# Designing a minibinder against a viral tail completion protein

The target is a viral tail completion protein: MITYEEAIDEIFGIFNAAWLAESAAAVGYIPEVRWPGVEEPEKPELSKFWARVSQQTVIEGQSSLRNGDAGQRYTTDGLVFVQIFCPKSDSLGMTNGRKLAIIARNSFRGNATSGQVWFRNARINELPPEENWYRFNVVAEYEYDENG

The starting binder: SRFERRILELMAQIRAAKRAGRSARIRRRIKRLKIELIVPIVEAGKGVPEKEPGRELLRELDAD

Here is the predicted structure of the unmutated complex.
């Protein structure tokens, strides 16, 4: 059982660990990650891959009326998103973007964190491009329990 | 637009499911519909990353 803040740290942490370990093999450097709620005064470099992370609670609800062990249990279901921005100026932008998206998806796929956050349906959505970027969105559904 | 029409359709389905009951099956359907609603909204968003980009919309649906 964990708190909301702990769960978010573990969700971002499982992705970040994989990103730090694996992403440089795809593009030659660790692409910048922009985290939600953190102001970034500079625009990303147009020639570099980068990612941004967000999450959204979907449903939060009581999963038991009374647990003799630990009181009431609440289950939270949510979504984590990793949007990957791939420079159009790079001739391998789409190819390396797919490699990065696979790293992000696999960081969640079939995994659970130490605090018992579980992931399901991790997937890659290829998005319409922006002016300077090809885009992928990695989506994973997560679930954790909290004592109330 | 087609996107806006889909968003409105999903919101209507969520409201109808909430009126239909509170069974486990209905709660799972509401969860699936909320996911189908939130994912495209986040994917359509631009600029600064937000902590919970669909929060206002889900609050409106839950208040009904």
């Amino acid at each position: 059982m964990i708190t909301y803040e702990e769960a978010i740290d573990e969700i971002f942490g499982i992705f970040n660990a994989a990103w730090l370990a694996e992403s440089a093999a795809a593009v030659g450097y660790i692409p910048e990650v922009r985290w939600p709620g953190v102001e970034e005064p500079e625009k990303p470099e147009l020639s570099k891959f980068w990612a941004r992370v967000s999450q959204q609670t979907v449903i939060e609800g009581q999963s038991s009326l009374r647990n003799g062990d630990a009181g009431q249990r609440y289950t939270t279901d949510g979504l984590v998103f990793v949007q990957i921005f791939c420079p159009k100026s790079d001739s391998l932008g789409m190819t390396n973007g797919r490699k990065l998206a696979i790293i992000a998806r696999n960081s969640f796929r079939g995994n659970a964190t130490s605090g018992q956050v579980w992931f399901r349906n991790a997937r890659i959505n290829e998005l319409p491009p922006e002016e300077n970027w090809y885009r992928f969105n990695v989506v994973a559904e997560y679930e954790y329990d909290e004592n109330g | 637009s087609r996107f806006e029409r889909r968003i409105l359709e999903l919101m209507a389905q969520i409201r109808a499911a909430k009126r239909a009951g509170r069974s486990a099956r209905i709660r799972r359907r509401i969860k699936r519909l909320k996911i189908e609603l939130i994912v495209p909204i986040v994917e359509a968003g631009k600029g600064v990353p937000e902590k919970e980009p669909g929060r206002e919309l889900l609050r409106e649906l839950d208040a009904d």

Every structure and effect described here comes from computation, and none has been confirmed by experiment.

## Where helices 2 and 3 meet the target

The first variant is V42N, in helix 2 of the binder, where the valine packs against target F81 and its backbone hydrogen-bonds to Q83. What V42N produces is much weaker predicted binding. No reliable pose emerges, so there are no new contacts to read. Perhaps, in this setting, the valine's nonpolar contact with the ring is needed to seat the helix.

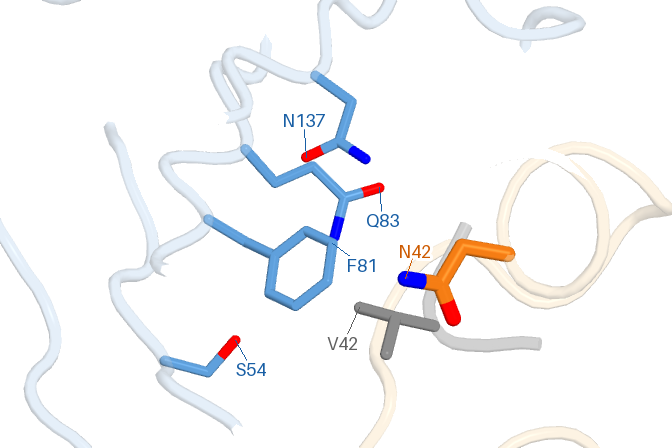
V42N near target S54, F81, Q83 and N137, with the old side chain in gray, the new one in orange and the target's residues in blue. The close-ups each come from a single predicted structure, whose polar contacts are dashed; the text counts only contacts that most of the models share.

K51N changes a helix 3 lysine that rests against target P36 and G37. What it does to predicted binding, relative to the template (the best design so far), is essentially nothing. The asparagine finds no stable partner, and a few contacts shift elsewhere, which suggests that the lysine contributes little. The starting design remains the template.

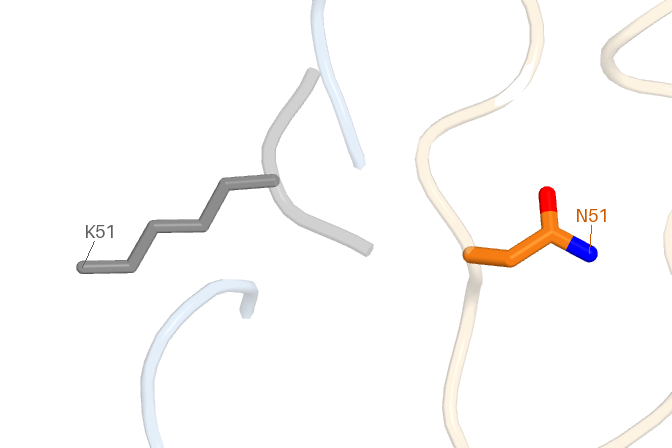
K51N, with the old binder superimposed on the new pose and no target residue near enough to show.

Back in helix 2, E43W replaces a glutamate that hydrogen-bonds to target N125 and N137, packs against L127 and makes a backbone bond to R135. The prediction is a far worse binder. Tryptophan lies against N125 and L127 but makes none of those hydrogen bonds. Bulk is probably no substitute for a carboxylate that can accept bonds from two amides.

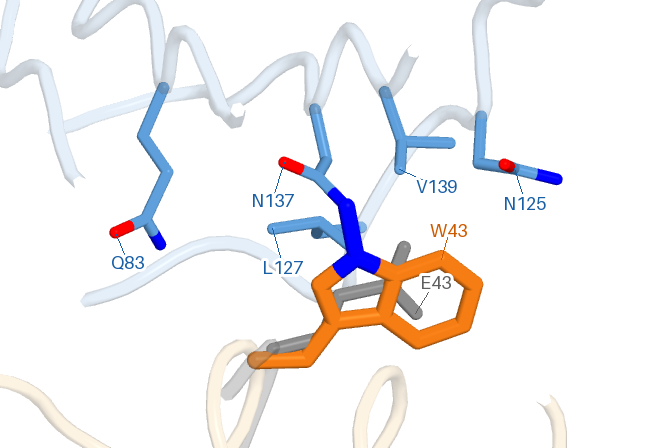
E43W among target Q83, N125, L127, N137 and V139.

V42Q puts a longer amide in place of the valine that touches target F81 and Q83. With it, binding is expected to drop sharply. As with asparagine, the model cannot place the binder with confidence, so this template seems to accommodate neither amide here.

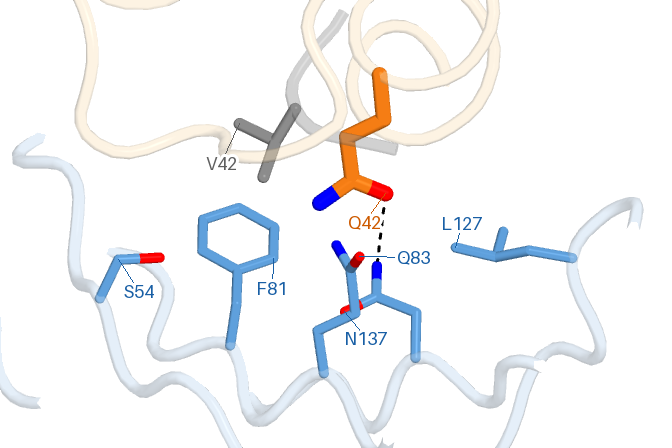
V42Q beside target S54, F81, Q83, L127 and N137.

The next variant pairs K34V with E52F. Binder K34, in helix 2, packs on target V58 and I59, while binder E52, in helix 3, hydrogen-bonds to target Y4, Q56 and T57. Together they produce much weaker predicted binding. The valine keeps only V58, the phenylalanine has no lasting contact, and the pose moves, taking the binder's loop off target R52. Losing the glutamate's hydrogen bonds is a plausible cause, though the two substitutions cannot be separated.

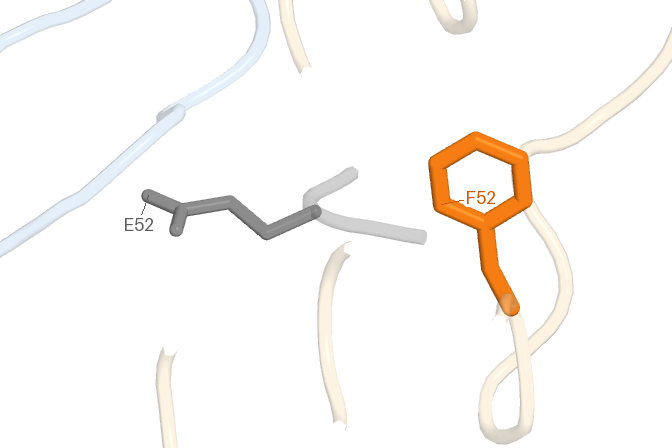
E52F, with the old binder overlaid on the new pose and no target residue within drawing range.

## Helix 2 and the loop that follows it

V39T and K46D come together. Binder V39 packs on target F81 and V139, and K46, in the loop, only grazes target R52 and E130. What this variant does to predicted binding is improve it, and it becomes the template. Threonine keeps the F81 contact, while aspartate forms a salt bridge with R52 and a backbone hydrogen bond to E130. The pose shifts, bringing binder R27 onto target I59 and the backbone of T75, and binder K34 bonds to the backbone of target V58. Swapping a positive charge for a negative one beside an arginine is an attractive explanation, but neither substitution is tested alone.

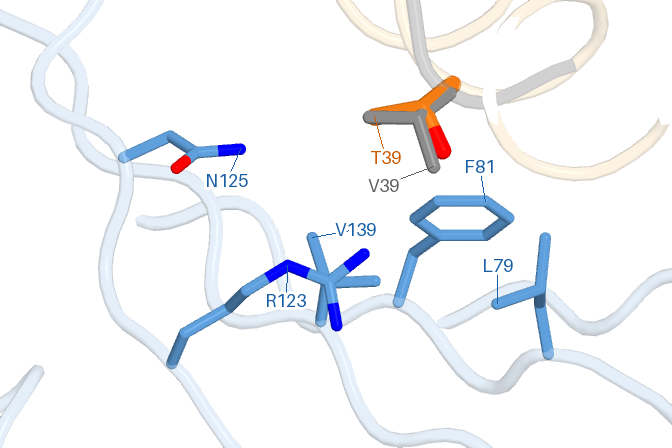
V39T with target L79, F81, R123, N125 and V139.

K34E reverses the charge of the lysine that now both packs on target V58 and bonds to its backbone. The prediction is a worse binder, so the template keeps K34. Glutamate preserves the packing but loses the hydrogen bond, probably because it cannot donate to a backbone carbonyl. The salt bridge from binder D46 to target R52 also goes.

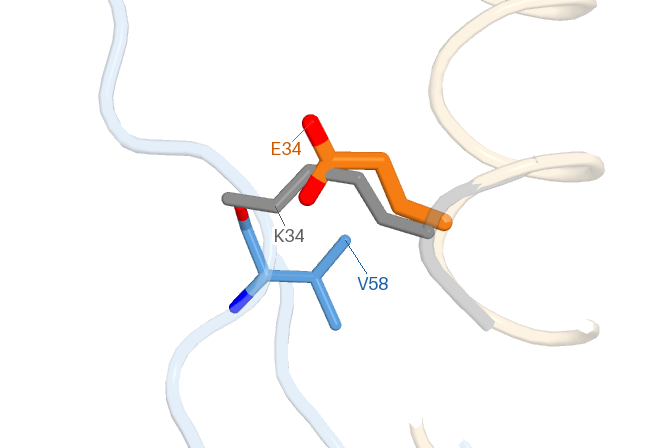
K34E next to target V58.

E43D shortens by one carbon the glutamate that bridges target N125 and N137. If it is applied, modelled binding falls steeply. Aspartate still touches N137, L127 and R135, but it loses N125, the pose shifts and the D46 salt bridge breaks. Charge alone is evidently not enough, and the position seems to need glutamate's reach.

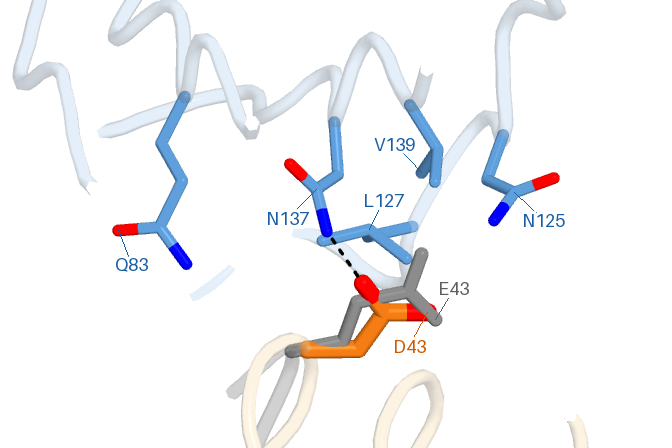
E43D facing target Q83, N125, L127, N137 and V139.

V42E and A44L alter the binder valine on target F81 and a loop alanine that just brushes R135. What the pair produces is weaker predicted binding. E42 stays on F81 and adds a salt bridge to target R52 and a hydrogen bond to S54, while L44 holds nothing steadily. Binder R2 and F3 pick up target P128, but R27 lets go of I59 and T75. That release may outweigh the gains, though it cannot be pinned on either substitution.

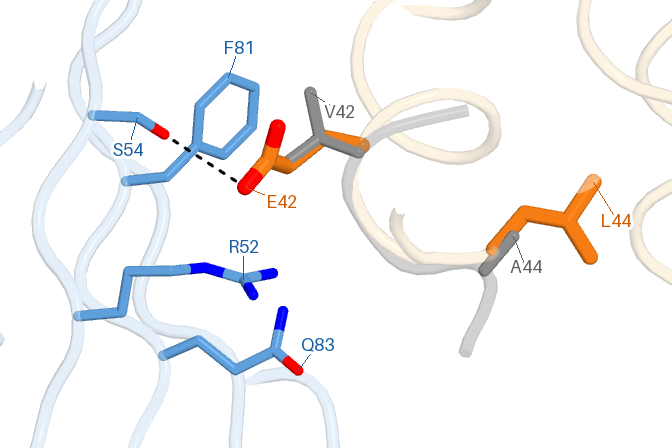
V42E and A44L, with target R52, S54, F81 and Q83.

## The target's strands and their charged borders

K31L and D46E change two salt-bridging binder residues: K31 in helix 2, paired with target D77, and D46 in the loop, paired with target R52. The variant greatly reduces predicted binding. Leucine packs on target V58, I59 and D77 but has no charge to offer, and the longer glutamate finds no consistent partner. Binder R32 also ends up near the like-charged target R123. Losing both salt bridges probably costs more than the extra packing returns, in unknown shares.

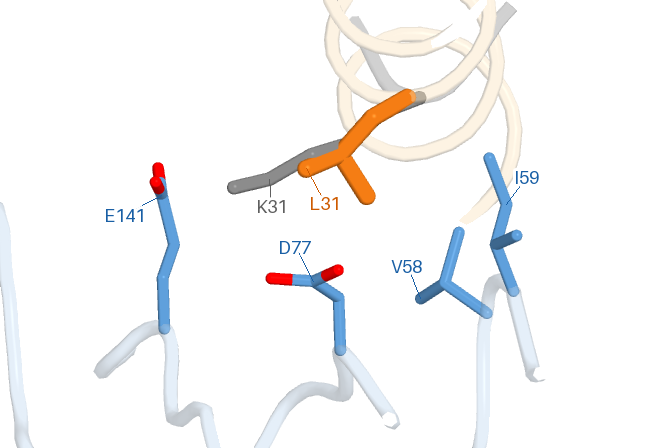
K31L against target V58, I59, D77 and E141.

I38L is combined with L58E. Binder I38, in helix 2, lies across target Q56, L79 and F81, whereas binder L58, in helix 3, hardly reaches Q56. The prediction is a much poorer binder. L38 retains only L79, E58 makes no steady contact, and the D46 salt bridge is lost. Isoleucine's branching may fit this surface better than leucine's, but the new charge at 58 could contribute too.

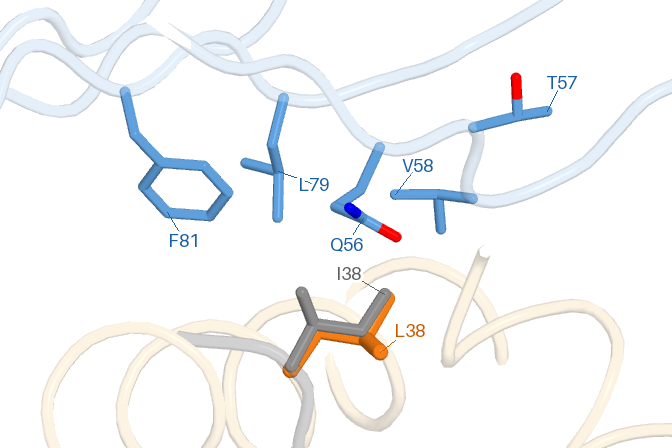
I38L over target Q56, T57, V58, L79 and F81.

R27M and T39F both fall in helix 2, where R27 contacts target I59 and the T75 backbone, and T39 sits on F81. With both applied, binding is expected to go down a long way. There is no trustworthy pose to inspect. Phenylalanine may be too large for a site that accepts valine and threonine, and methionine cannot make arginine's hydrogen bond, so either could be responsible.

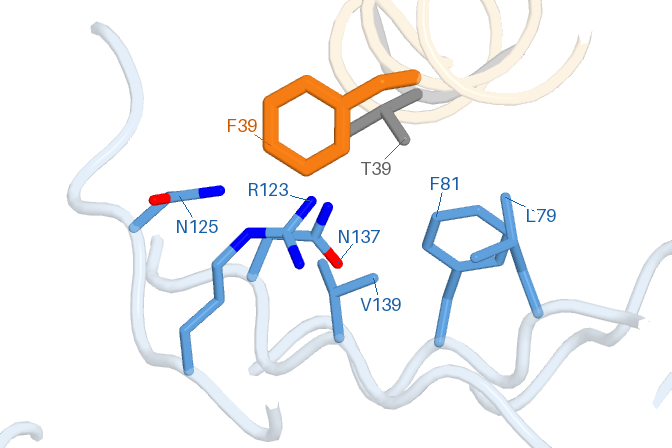
T39F amid target L79, F81, R123, N125, N137 and V139.

L58V, on its own, trims the binder leucine that skims target Q56. What it produces is weaker predicted binding. The valine touches Q56 just as lightly, yet the pose shifts. Binder E52 comes to pack on Q56, while R27 loses its contacts and D46 its salt bridge. The local contacts do not explain this; the leucine may help hold the binder's own helices in place.

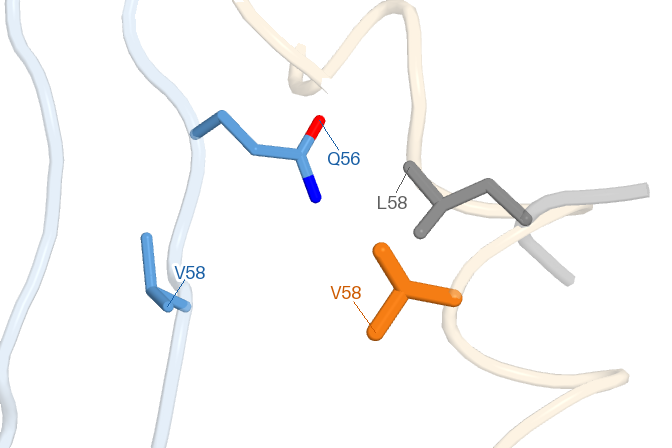
L58V near target Q56 and V58, with the old binder superimposed on the new pose.

E43L puts a nonpolar side chain where glutamate bonds to target N125 and N137 and packs on L127. It cuts predicted binding severely, and no dependable pose is found. Taken with tryptophan and aspartate, this suggests that the binder needs a side chain that bonds to both asparagines at once.

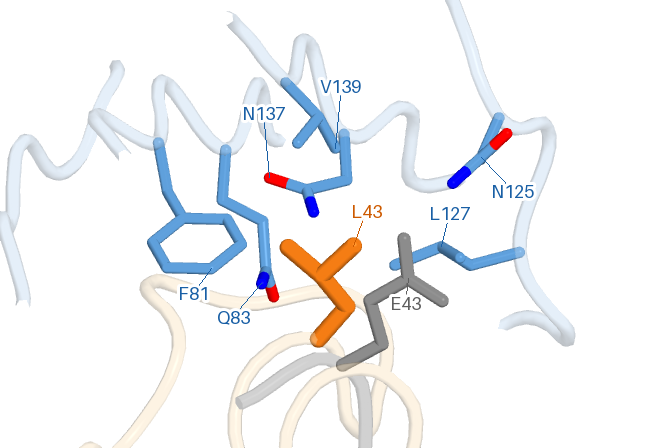
E43L, with the variant overlaid on the earlier design's pose, near target F81, Q83, N125, L127, N137 and V139.

## The loop and the inner face of helix 2

G45P stiffens the binder's loop at a glycine that makes only glancing contact with target E130 and R135. The prediction is no real change in binding, and the template stays. Proline packs on both residues, so the loop apparently tolerates a compact ring, but the added contact brings no evident benefit.

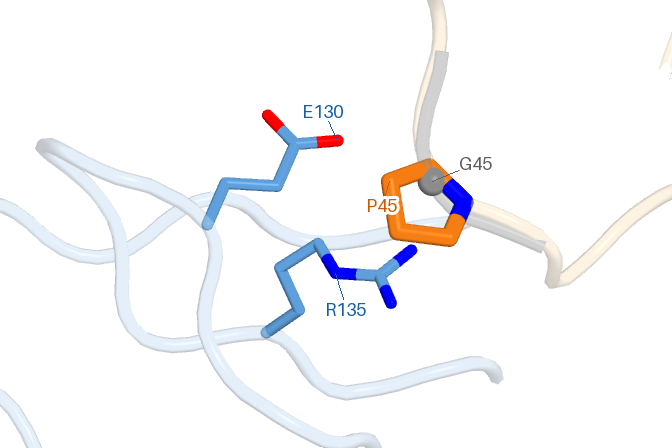
G45P beside target E130 and R135.

R32E reverses the charge of the helix 2 arginine that forms a salt bridge with target E141. If it is applied, computed binding goes down sharply. The glutamate has no stable contact and the D46 salt bridge disappears, although binder V42 regains its backbone bond to target Q83. The likely reason is that an attraction to E141 has become a repulsion.

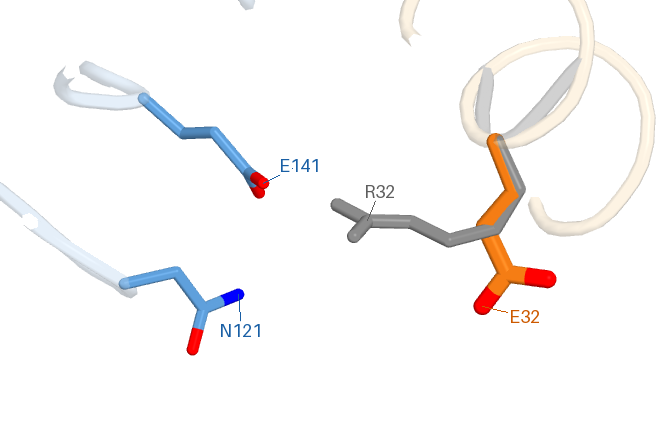
R32E with target N121 and E141.

G45Y places a large aromatic side chain at the loop glycine near target E130 and R135. What it produces is weaker predicted binding. Tyrosine settles on nothing, and neighboring binder D46 loses its salt bridge to target R52. Since proline is tolerated, the trouble is probably not the loss of glycine itself, but a bulky group disturbing the loop.

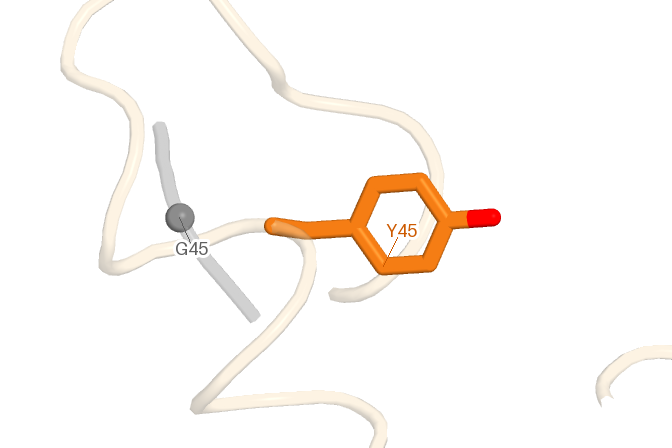
G45Y, with the old binder laid over the new pose and no target residue close enough to appear.

V42N is now made on the template carrying T39 and D46, where the valine packs on target F81 but lacks the backbone bond to Q83. What it does to predicted binding is improve it, and the variant is kept. Asparagine stays on F81 and hydrogen-bonds to target S54 and N137, while binder G47 gains a backbone bond to E130. The same substitution left the starting design without a credible pose. The likely difference is that V39T and K46D have reseated the binder, so that a short amide can find partners on either side of the ring.

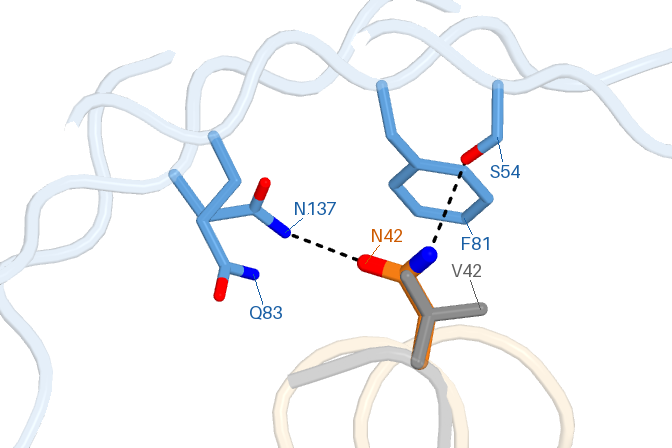
V42N on the T39 and D46 template, with target S54, F81, Q83 and N137.

## The complex as a whole

The best design of the run carries V39T, V42N and K46D. It is predicted to bind better than the start, with a confidently modelled interface.

Its sequence: SRFERRILELMAQIRAAKRAGRSARIRRRIKRLKIELITPINEAGDGVPEKEPGRELLRELDAD

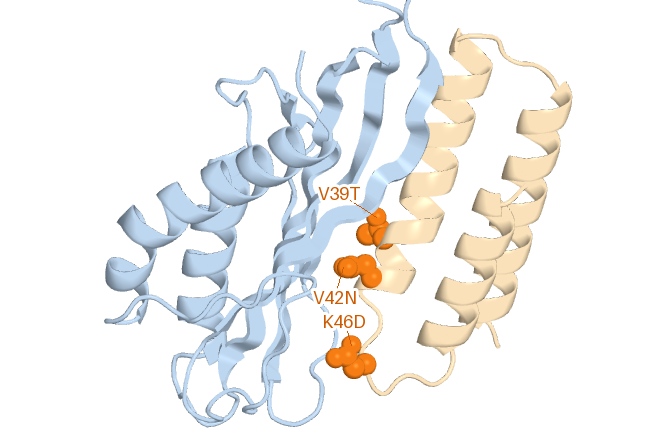
The whole final complex, with the target in pale blue, the binder in pale orange and the side chains that differ from the start as orange spheres.

## What this target wants from a binder

The predictions favor a helix laid across the target's strands, with a nonpolar center and well-matched polar groups around it. Binder I35 and I38 cover the patch formed by target V58, L79 and F81, with a small residue at 39 beside F81. R27 and I30 rest on target I59.

Around that center, the clearest preferences are for glutamate at binder position 43, long enough to bond to target N125 and N137, and arginine at 32, opposite target E141. Lysine is favored over glutamate at 34, where it can donate to the target's backbone. Lysine at 31 and aspartate at 46 pair with target D77 and R52, though the evidence for each comes from double substitutions. Asparagine at 42 is favored only in the design that already has T39 and D46.

The predictions argue against shortening E43 or making it nonpolar, reversing the charge at 32 or 34, putting a bulky aromatic at 45, and trimming binder L58 despite its slight contact. Aromatics at 39 and 52 and leucine at 38 are suspect, but appear only alongside other changes. There is latitude for asparagine at 51 and proline at 45. More generally, the models reward keeping the existing hydrogen bonds and salt bridges over adding packing, and a substitution is best judged on the template that will carry it.